Fitting a nanobody to a CVNH domain-containing protein

The surface covered by this nanobody was mostly helical, a patch of greasy side chains interspersed with serines and acidic residues and bordered by loops. It belonged to a CVNH domain-containing protein from Halomonadaceae. Every structure and outcome here came from computation, and none was confirmed by experiment.

The target sequence was: MKAIKVAANAAVLGTCLVSISVGAQQVPRFNVEAHCEQVASISGDSSNMLYNSCIDIEQTAYSGLKGQWSSLPANIQNHCRDVASVTGPGSYSLLESCVDMEVSAGNNRSEFSFD

The starting nanobody was: EVKLVESGGGLVQPGGSLRLSCAASGFTGVFDIMGWYRQTPGKQRDLVADITIYGKAYYGDSVKGRFTISRDNTKNTVYLQMNSLKPEDTAVYYCAAITLTVEPTIYWGQGTQVTVSS

Structure prediction before any mutation:
């Protein structure tokens, strides 16, 4: 009887890995440079200063998202990934903004009443 | 509707100082980038300085060390402190605000005249 339980527990390595392995997704990879090239040209001719400002914003947003992404519910991850990249290369500033709004809304769920 | 209103322009002697202000209304967020452009007749608007939502500032070479940009995110307001003004700084100065959405958008003020003349 003890040997059978030990063999069954040895097979549990797969189930422990399965229960842990469904963990956090990594932050999406966006083509930030393509995004910031679009931003750099928003006022006419391309601007290196505006490109650098865009990169600074995107880098800061990305760094902040790395710290919280794995703890987000999967529905928020999937929704905000789609919002941030729906028609372009994607933006971490937009991704972070979406995440912040979704988390805030989740903490303040509204109730409907027929009264 | 987003509106940007500049103030603080005027006539000043070479070596003088001016402080430009630009207040935004009609926007329920904080702009990702705010900045100042300037334009002389017959030329494109040139980016003078901008500042990110995180407070990182960038300057054109001709104004670096003389101009200081700052912003107050609680008031959606950007400022340009212009010191050691030169005749070549004479231009219409435009406030700009940028949102980094799926379609990045720039909003412009109507401009304020800065004239540096002896």
């Amino acid at each position: 009887m003890k040997a059978i339980k030990v063999a069954a527990n040895a097979a549990v390595l797969g189930t422990c890995l399965v229960s842990i392995s469904v963990g956090a997704q990594q932050v999406p990879r966006f083509n930030v440079e393509a995004h910031c090239e679009q931003v750099a040209s928003i006022s006419g001719d391309s601007s290196n200063m505006l490109y650098n400002s865009c990169i600074d914003i995107e880098q800061t947003a990305y760094s902040g998202l790395k710290g919280q992404w794995s703890s987000l519910p999967a529905n928020i991850q999937n929704h905000c990934r789609d919002v941030a990249s729906v028609t372009g290369p994607g933006s971490y500033s937009l991704l972070e903004s979406c995440v912040d709004m979704e988390v805030s809304a989740g903490n303040n769920r509204s109730e409907f009443s027929f009264d | 509707e987003v509106k940007l209103v500049e103030s603080g322009g005027g006539l000043v002697q070479p070596g003088g100082s001016l402080r430009l202000s630009c207040a935004a209304s009609g926007f329920t967020g904080v702009f990702d980038i705010m900045g100042w452009y300037r334009q002389t007749p017959g030329k494109q608007r040139d980016l003078v300085a901008d500042i990110t939502i995180y407070g990182k500032a960038y300057y054109g070479d001709s104004v670096k060390g003389r101009f200081t940009i700052s912003r107050d995110n609680t008031k959606n307001t950007v400022y340009l402190q212009m010191n050691s003004l030169k005749p070549e700084d004479t231009a219409v100065y435009y406030c700009a605000a940028i949102t980094l959405t799926v379609e990045p958008t720039i909003y412009w003020g109507q401009g304020t005249q800065v004239t540096v003349s002896s």

Numbering ran sequentially along each chain, without an antibody scheme. At the start, the binder's CDR1 and CDR2 lay along the target helix bearing L50, S53 and I57, while CDR3 reached target V39 and I42. Each candidate was made from the incumbent, the best design so far.

The first candidate combined L100V and I106A in CDR3, for a large predicted loss. Binder L100 had rested against target V39 and I57, and binder I106 against target I42. Shortening both plausibly removed hydrophobic contact, but no reliable pose emerged to show it.

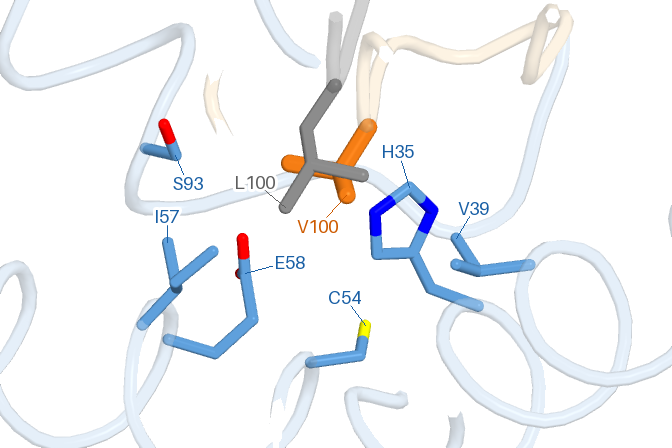
L100V is shown near target V39 and I57, with the old side chain gray, the new one orange and target residues blue. Throughout, dashed lines are the polar contacts of just the one model drawn; a bond that most other predictions lack is treated as absent in the text.

Next came I33L, Y59K, L100G and P104A, and predicted binding was far weaker. Binder I33 had covered target L50, S53 and I57, while binder L100 and P104 shared target V39. Glycine and alanine may have thinned that contact and loosened CDR3, though the binder's placement was uncertain.

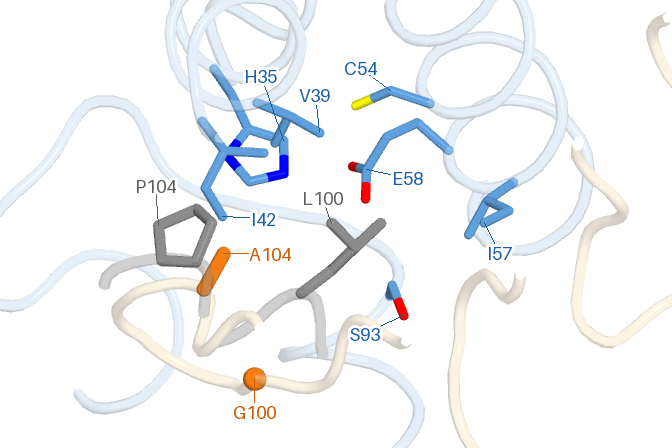
L100G and P104A are laid onto the earlier pose, near target V39, I42 and I57.

T52Y, Y58A, V102P and P104D together were predicted to destabilize the complex severely. They added bulk beside target S53 and I57, removed a ring from target M49 and N52, and put a charge near target V39. Without a trustworthy pose, any of these remained suspect.

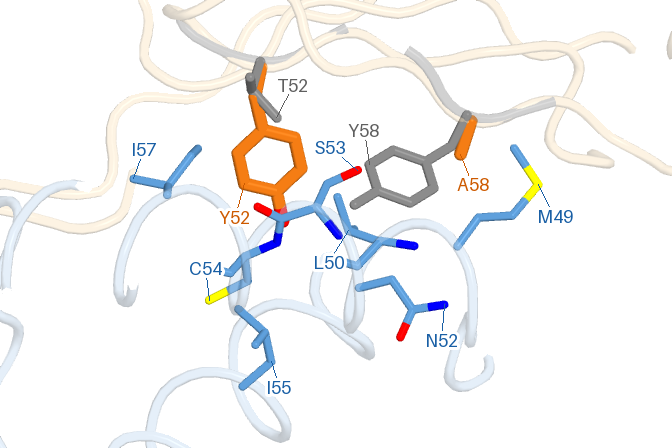
T52Y and Y58A are laid onto the earlier pose, beside target M49, N52, S53 and I57.

Y58H alone was predicted to impair binding. This CDR2 tyrosine had spread across target M49, N52 and S53, whereas histidine engaged only S53, adding a hydrogen bond there. The larger ring's coverage seemed to be worth more than the new bond.

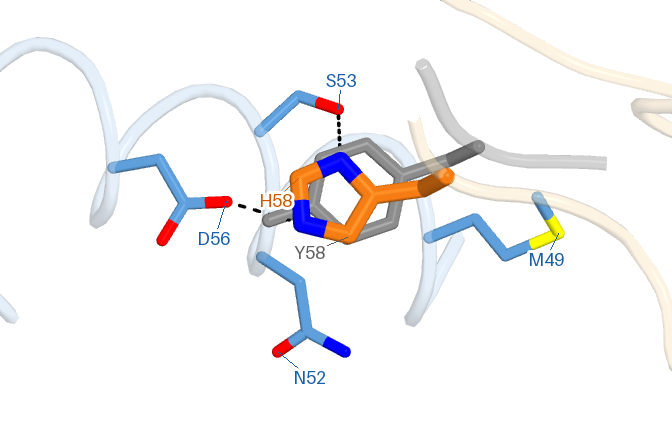
Y58H is shown with target M49, N52 and S53.

Pairing Y54R with L100V gave a predicted loss. Arginine kept the tyrosine's contact with target T60, and valine met target H35 and V39, but both positions let go of target I57. Uncovering that hydrophobic side chain was a possible cost.

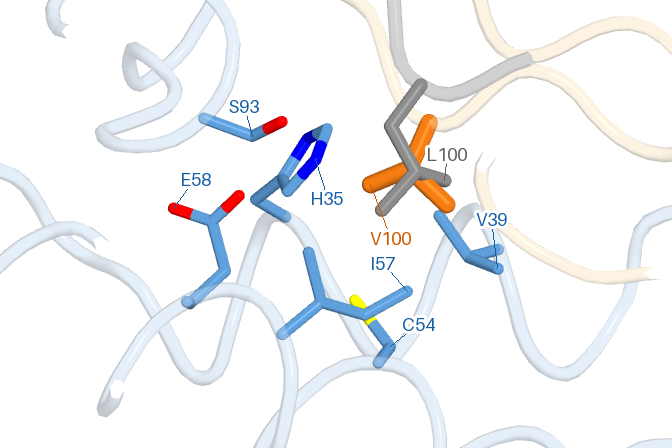
L100V appears among target H35, V39 and I57.

The candidate with Y54N and I106S underperformed badly in silico and had no dependable pose. Smaller polar groups replaced side chains that had leaned on target I57, T60 and I42, and probably suited the two isoleucines poorly.

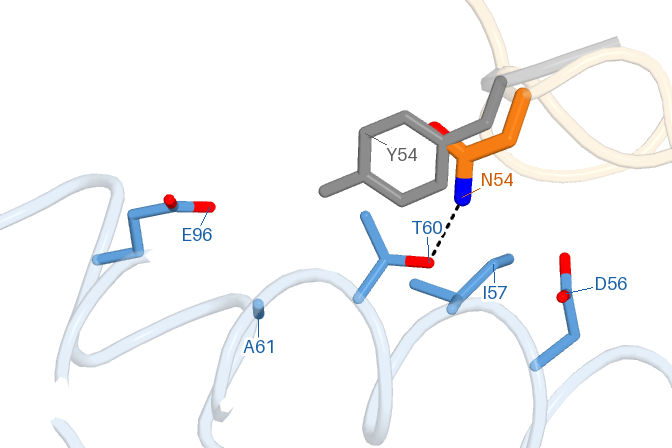
Y54N is drawn beside target I57 and T60.

T105V left predicted binding essentially unchanged, and was not kept. Threonine and valine are similar in shape, and each only grazed target I42, so trading a hydroxyl for a methyl apparently mattered little.

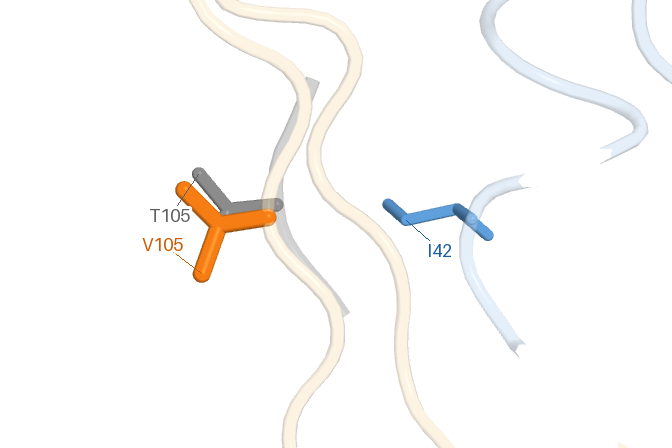
T105V is shown next to target I42.

Y58R with I106T was predicted to impair binding greatly. A flexible cation replaced the ring over target M49, N52 and S53, and a smaller, more polar residue replaced the partner of target I42. Poorer packing was a reasonable guess, as the complex could not be modelled confidently.

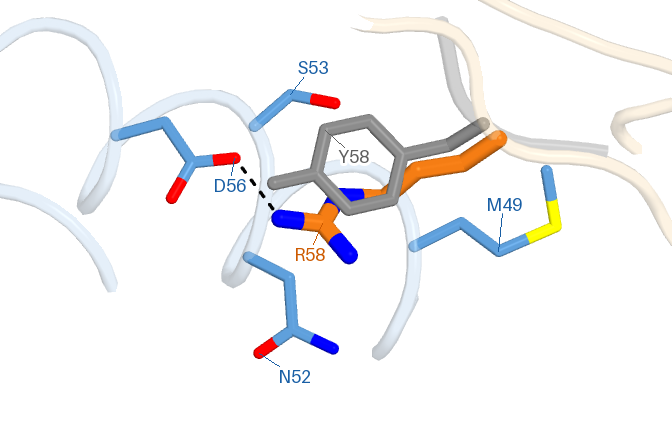
Y58R appears with target M49, N52, S53 and D56.

T52N and I106E brought another large predicted loss, with no settled pose. Binder T52 had fitted against target S53 and I57, where asparagine might sit less neatly. Glutamate at binder position 106 would have faced target I42, which offers nothing to offset burying a charge.

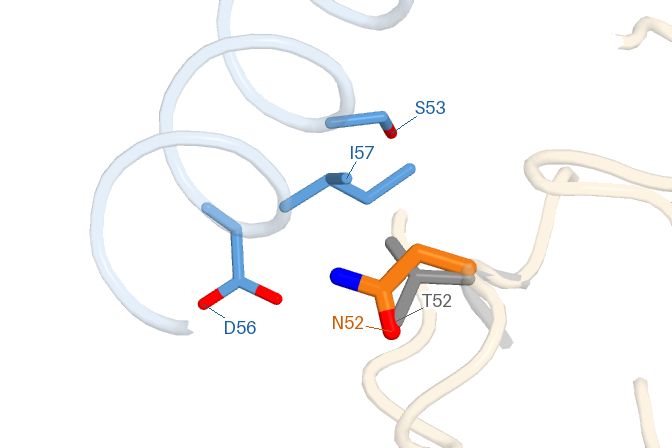
T52N is laid onto the earlier pose, near target S53 and I57.

With D50Q, Y54I, L100F and I106E, predicted binding was much weaker. The set altered binder D50, a hydrogen-bond partner of target S53, and again introduced charge near target I42. The geometry was too uncertain to judge any one substitution.

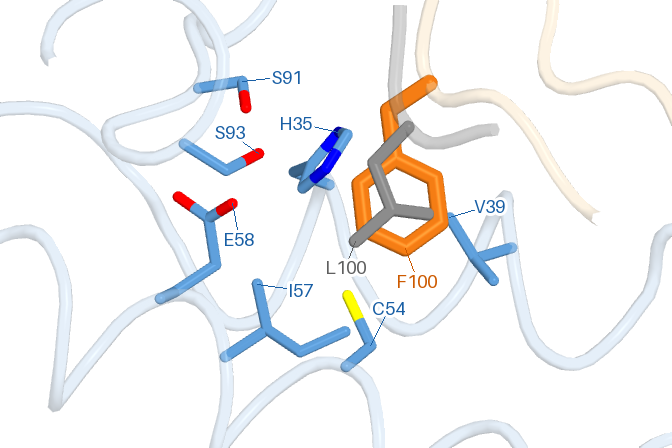
L100F is shown among target H35, V39, C54 and I57.

Y58H returned alongside I98Y, and the pair underperformed heavily in silico. Histidine alone had cost less, so the tyrosine appeared to add harm in this setting. Binder I98 had nestled against target L50, perhaps with no room for a ring, although no credible pose confirmed that.

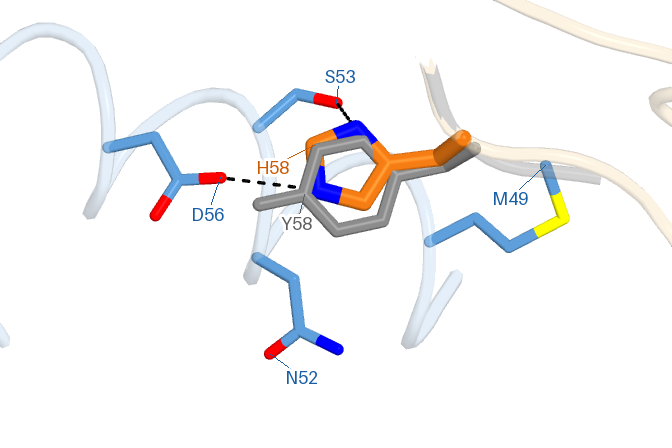
Y58H is drawn against target M49, N52 and S53.

I106L was predicted to improve binding, and this candidate replaced the starting design as the incumbent. Isoleucine had contacted target I42, while leucine reached both I42 and S43. Because the two are equal in size and similarly greasy, moving the branch point probably gave a better fit.

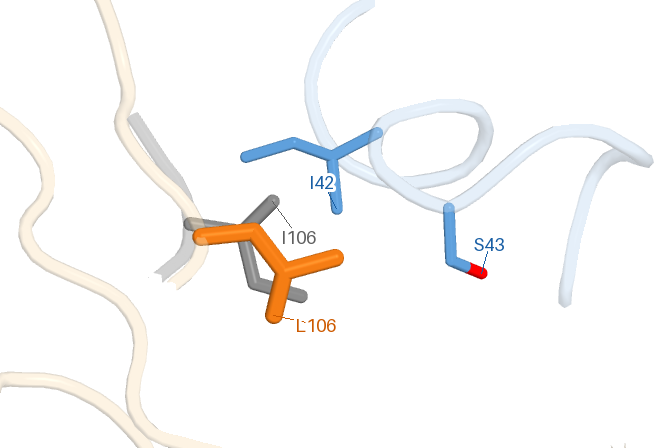
I106L is shown beside target I42 and S43.

On that background, D32N, L100F, V102I and P104I produced a predicted gain, and all were carried forward. Binder N32 formed a hydrogen bond to target S93, which the aspartate had only brushed. Binder F100 kept the leucine's contacts with target V39 and I57 and added H35 and C54. Binder I102 extended from target T87 to V86 and made a backbone hydrogen bond to T87. Binder I104 lay against target H35, Q38, V39 and I42, where proline had made only glancing contact.

Elsewhere, binder Y54 gained a hydrogen bond to target E96, and binder Y37 lost its hold on target S43. Fuller hydrophobic coverage by CDR3 was a likely explanation, but the credit belonged to the group.

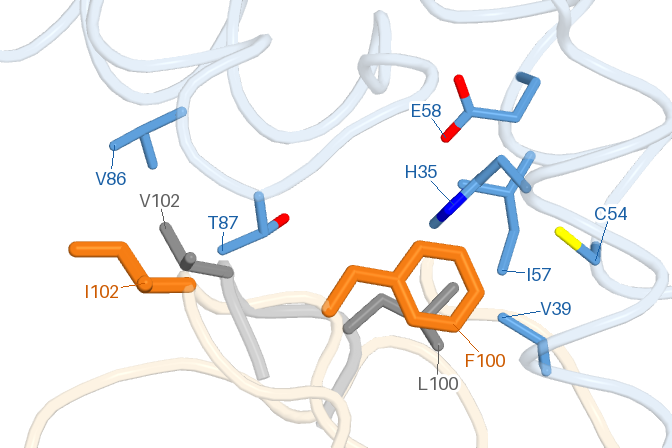
L100F and V102I appear with target H35, V39, C54, I57, V86 and T87.

T101G and E103P were predicted to stabilize the complex, and both entered the incumbent. Before and after, binder position 101 only skimmed target L94 and position 103 had no lasting contact. The backbone bond from binder I102 to target T87 even disappeared. The contacts did not explain the gain, though glycine and proline might have favored a useful turn in CDR3.

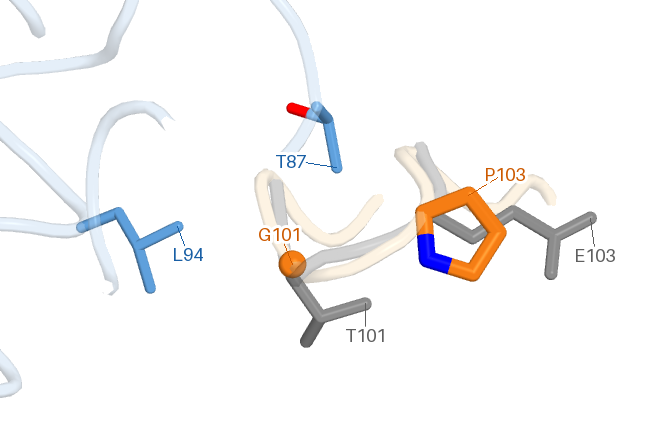
T101G and E103P are shown near target T87 and L94.

The combination of T52W, Y54M, F100T and G101M gave a large predicted loss. Threonine scarcely reached target V39 and gave up the ring's other contacts, while binder M54 lost touch with the target and M101 added nothing. Binder W52 hydrogen-bonded to target S53 and reached C54, but binder I33 left target S53 and I57, and binder N32 lost its bond to target S93. The tryptophan may have crowded out CDR1.

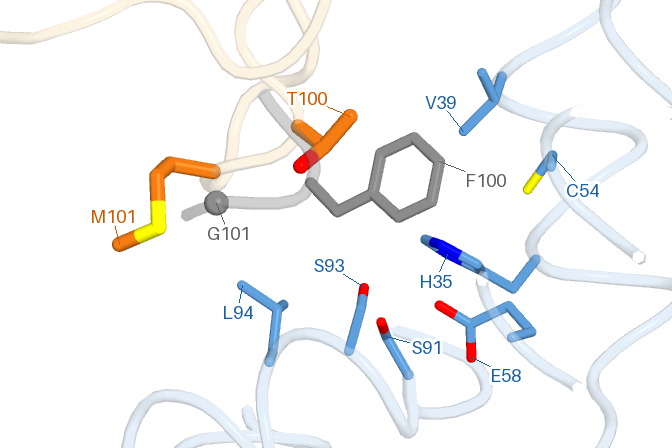
F100T and G101M are drawn with target H35, V39, C54 and L94.

Y54L performed about as well as the incumbent in silico, so tyrosine stayed. Leucine retained target T60 but lost target I57 and the bond to E96. Meanwhile, binder Y37 and D50 gained packing against target S43 and L50, respectively. Either these compensated, or the tyrosine's extra contacts contributed little.

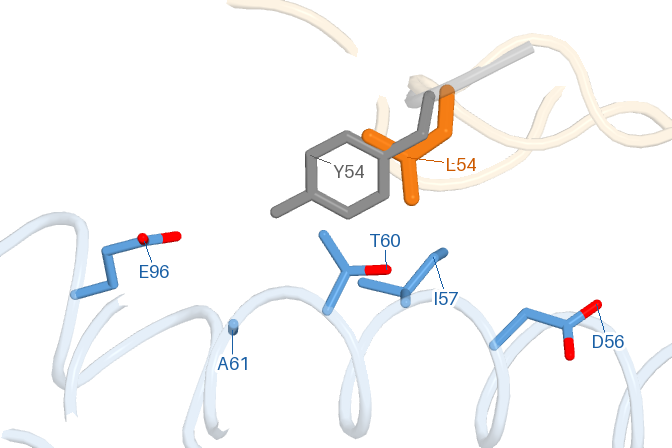
Y54L appears beside target I57, T60 and E96.

K56R, Y59L, F100H and I104Y were predicted to impair binding sharply. Binder R56 gained a salt bridge to target D56, and binder H100 and Y104 hydrogen-bonded to target S93 and S91, respectively. Yet histidine abandoned the patch that phenylalanine had covered, and position 104 lost target V39. Binder L59 remained peripheral, and packing thinned on target M49, L50 and S53. The new polar bonds apparently could not repay the lost hydrophobic contact.

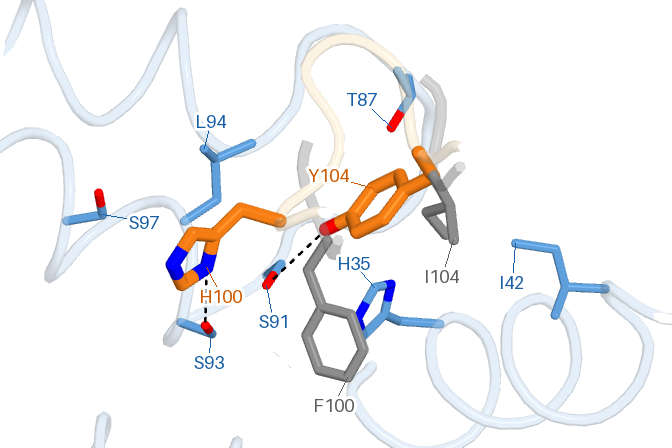
F100H and I104Y are shown with target H35, S91 and S93.

D50S by itself made predicted binding far weaker. The aspartate had hydrogen-bonded to target S53, and with serine the binder could no longer be placed reliably. A shorter, neutral side chain may have been unable to preserve that anchor.

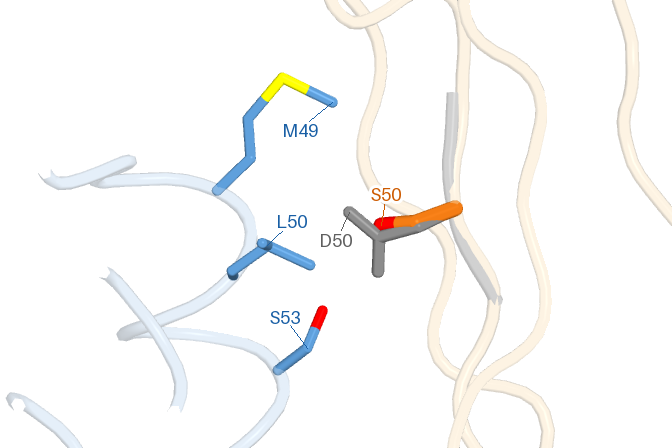
D50S is laid onto the earlier pose, beside target M49, L50 and S53.

The best design overall therefore carried D32N, L100F, T101G, V102I, E103P, P104I and I106L. It far outperformed the starting nanobody in silico, and its interface was predicted with confidence.

Its sequence was: EVKLVESGGGLVQPGGSLRLSCAASGFTGVFNIMGWYRQTPGKQRDLVADITIYGKAYYGDSVKGRFTISRDNTKNTVYLQMNSLKPEDTAVYYCAAITFGIPITLYWGQGTQVTVSS

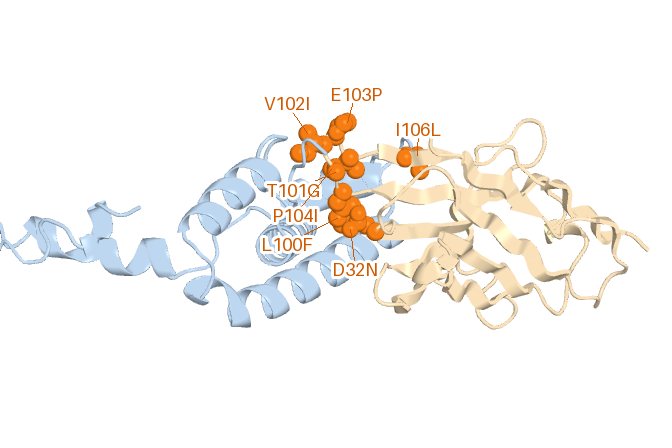
The whole final complex is shown with the target pale blue, the binder pale orange and the side chains that differ from the start as orange spheres.

What did this target want from a binder? The predictions favored a hydrophobic CDR3 face, with binder F100 over target H35, V39, C54 and I57, flanked by binder I102 and I104, and with glycine and proline between them. Those preferences emerged in groups. Single substitutions gave firmer support to binder L106 against target I42 and S43, binder D50 bonded to target S53, and the broad ring of binder Y58 across target M49, N52 and S53. Binder I33, L47, T52 and I98 completed the packing along that helix, and binder N32 supplied a hydrogen bond to target S93.

Binder position 54 tolerated leucine, and position 105 tolerated valine. The predictions went against serine at 50 and histidine at 58, and against combinations placing small or polar residues at 100 or 106, or bulky rings at 52 or 98. Throughout, they favored keeping the central hydrophobic patch covered over trading that coverage for extra polar bonds.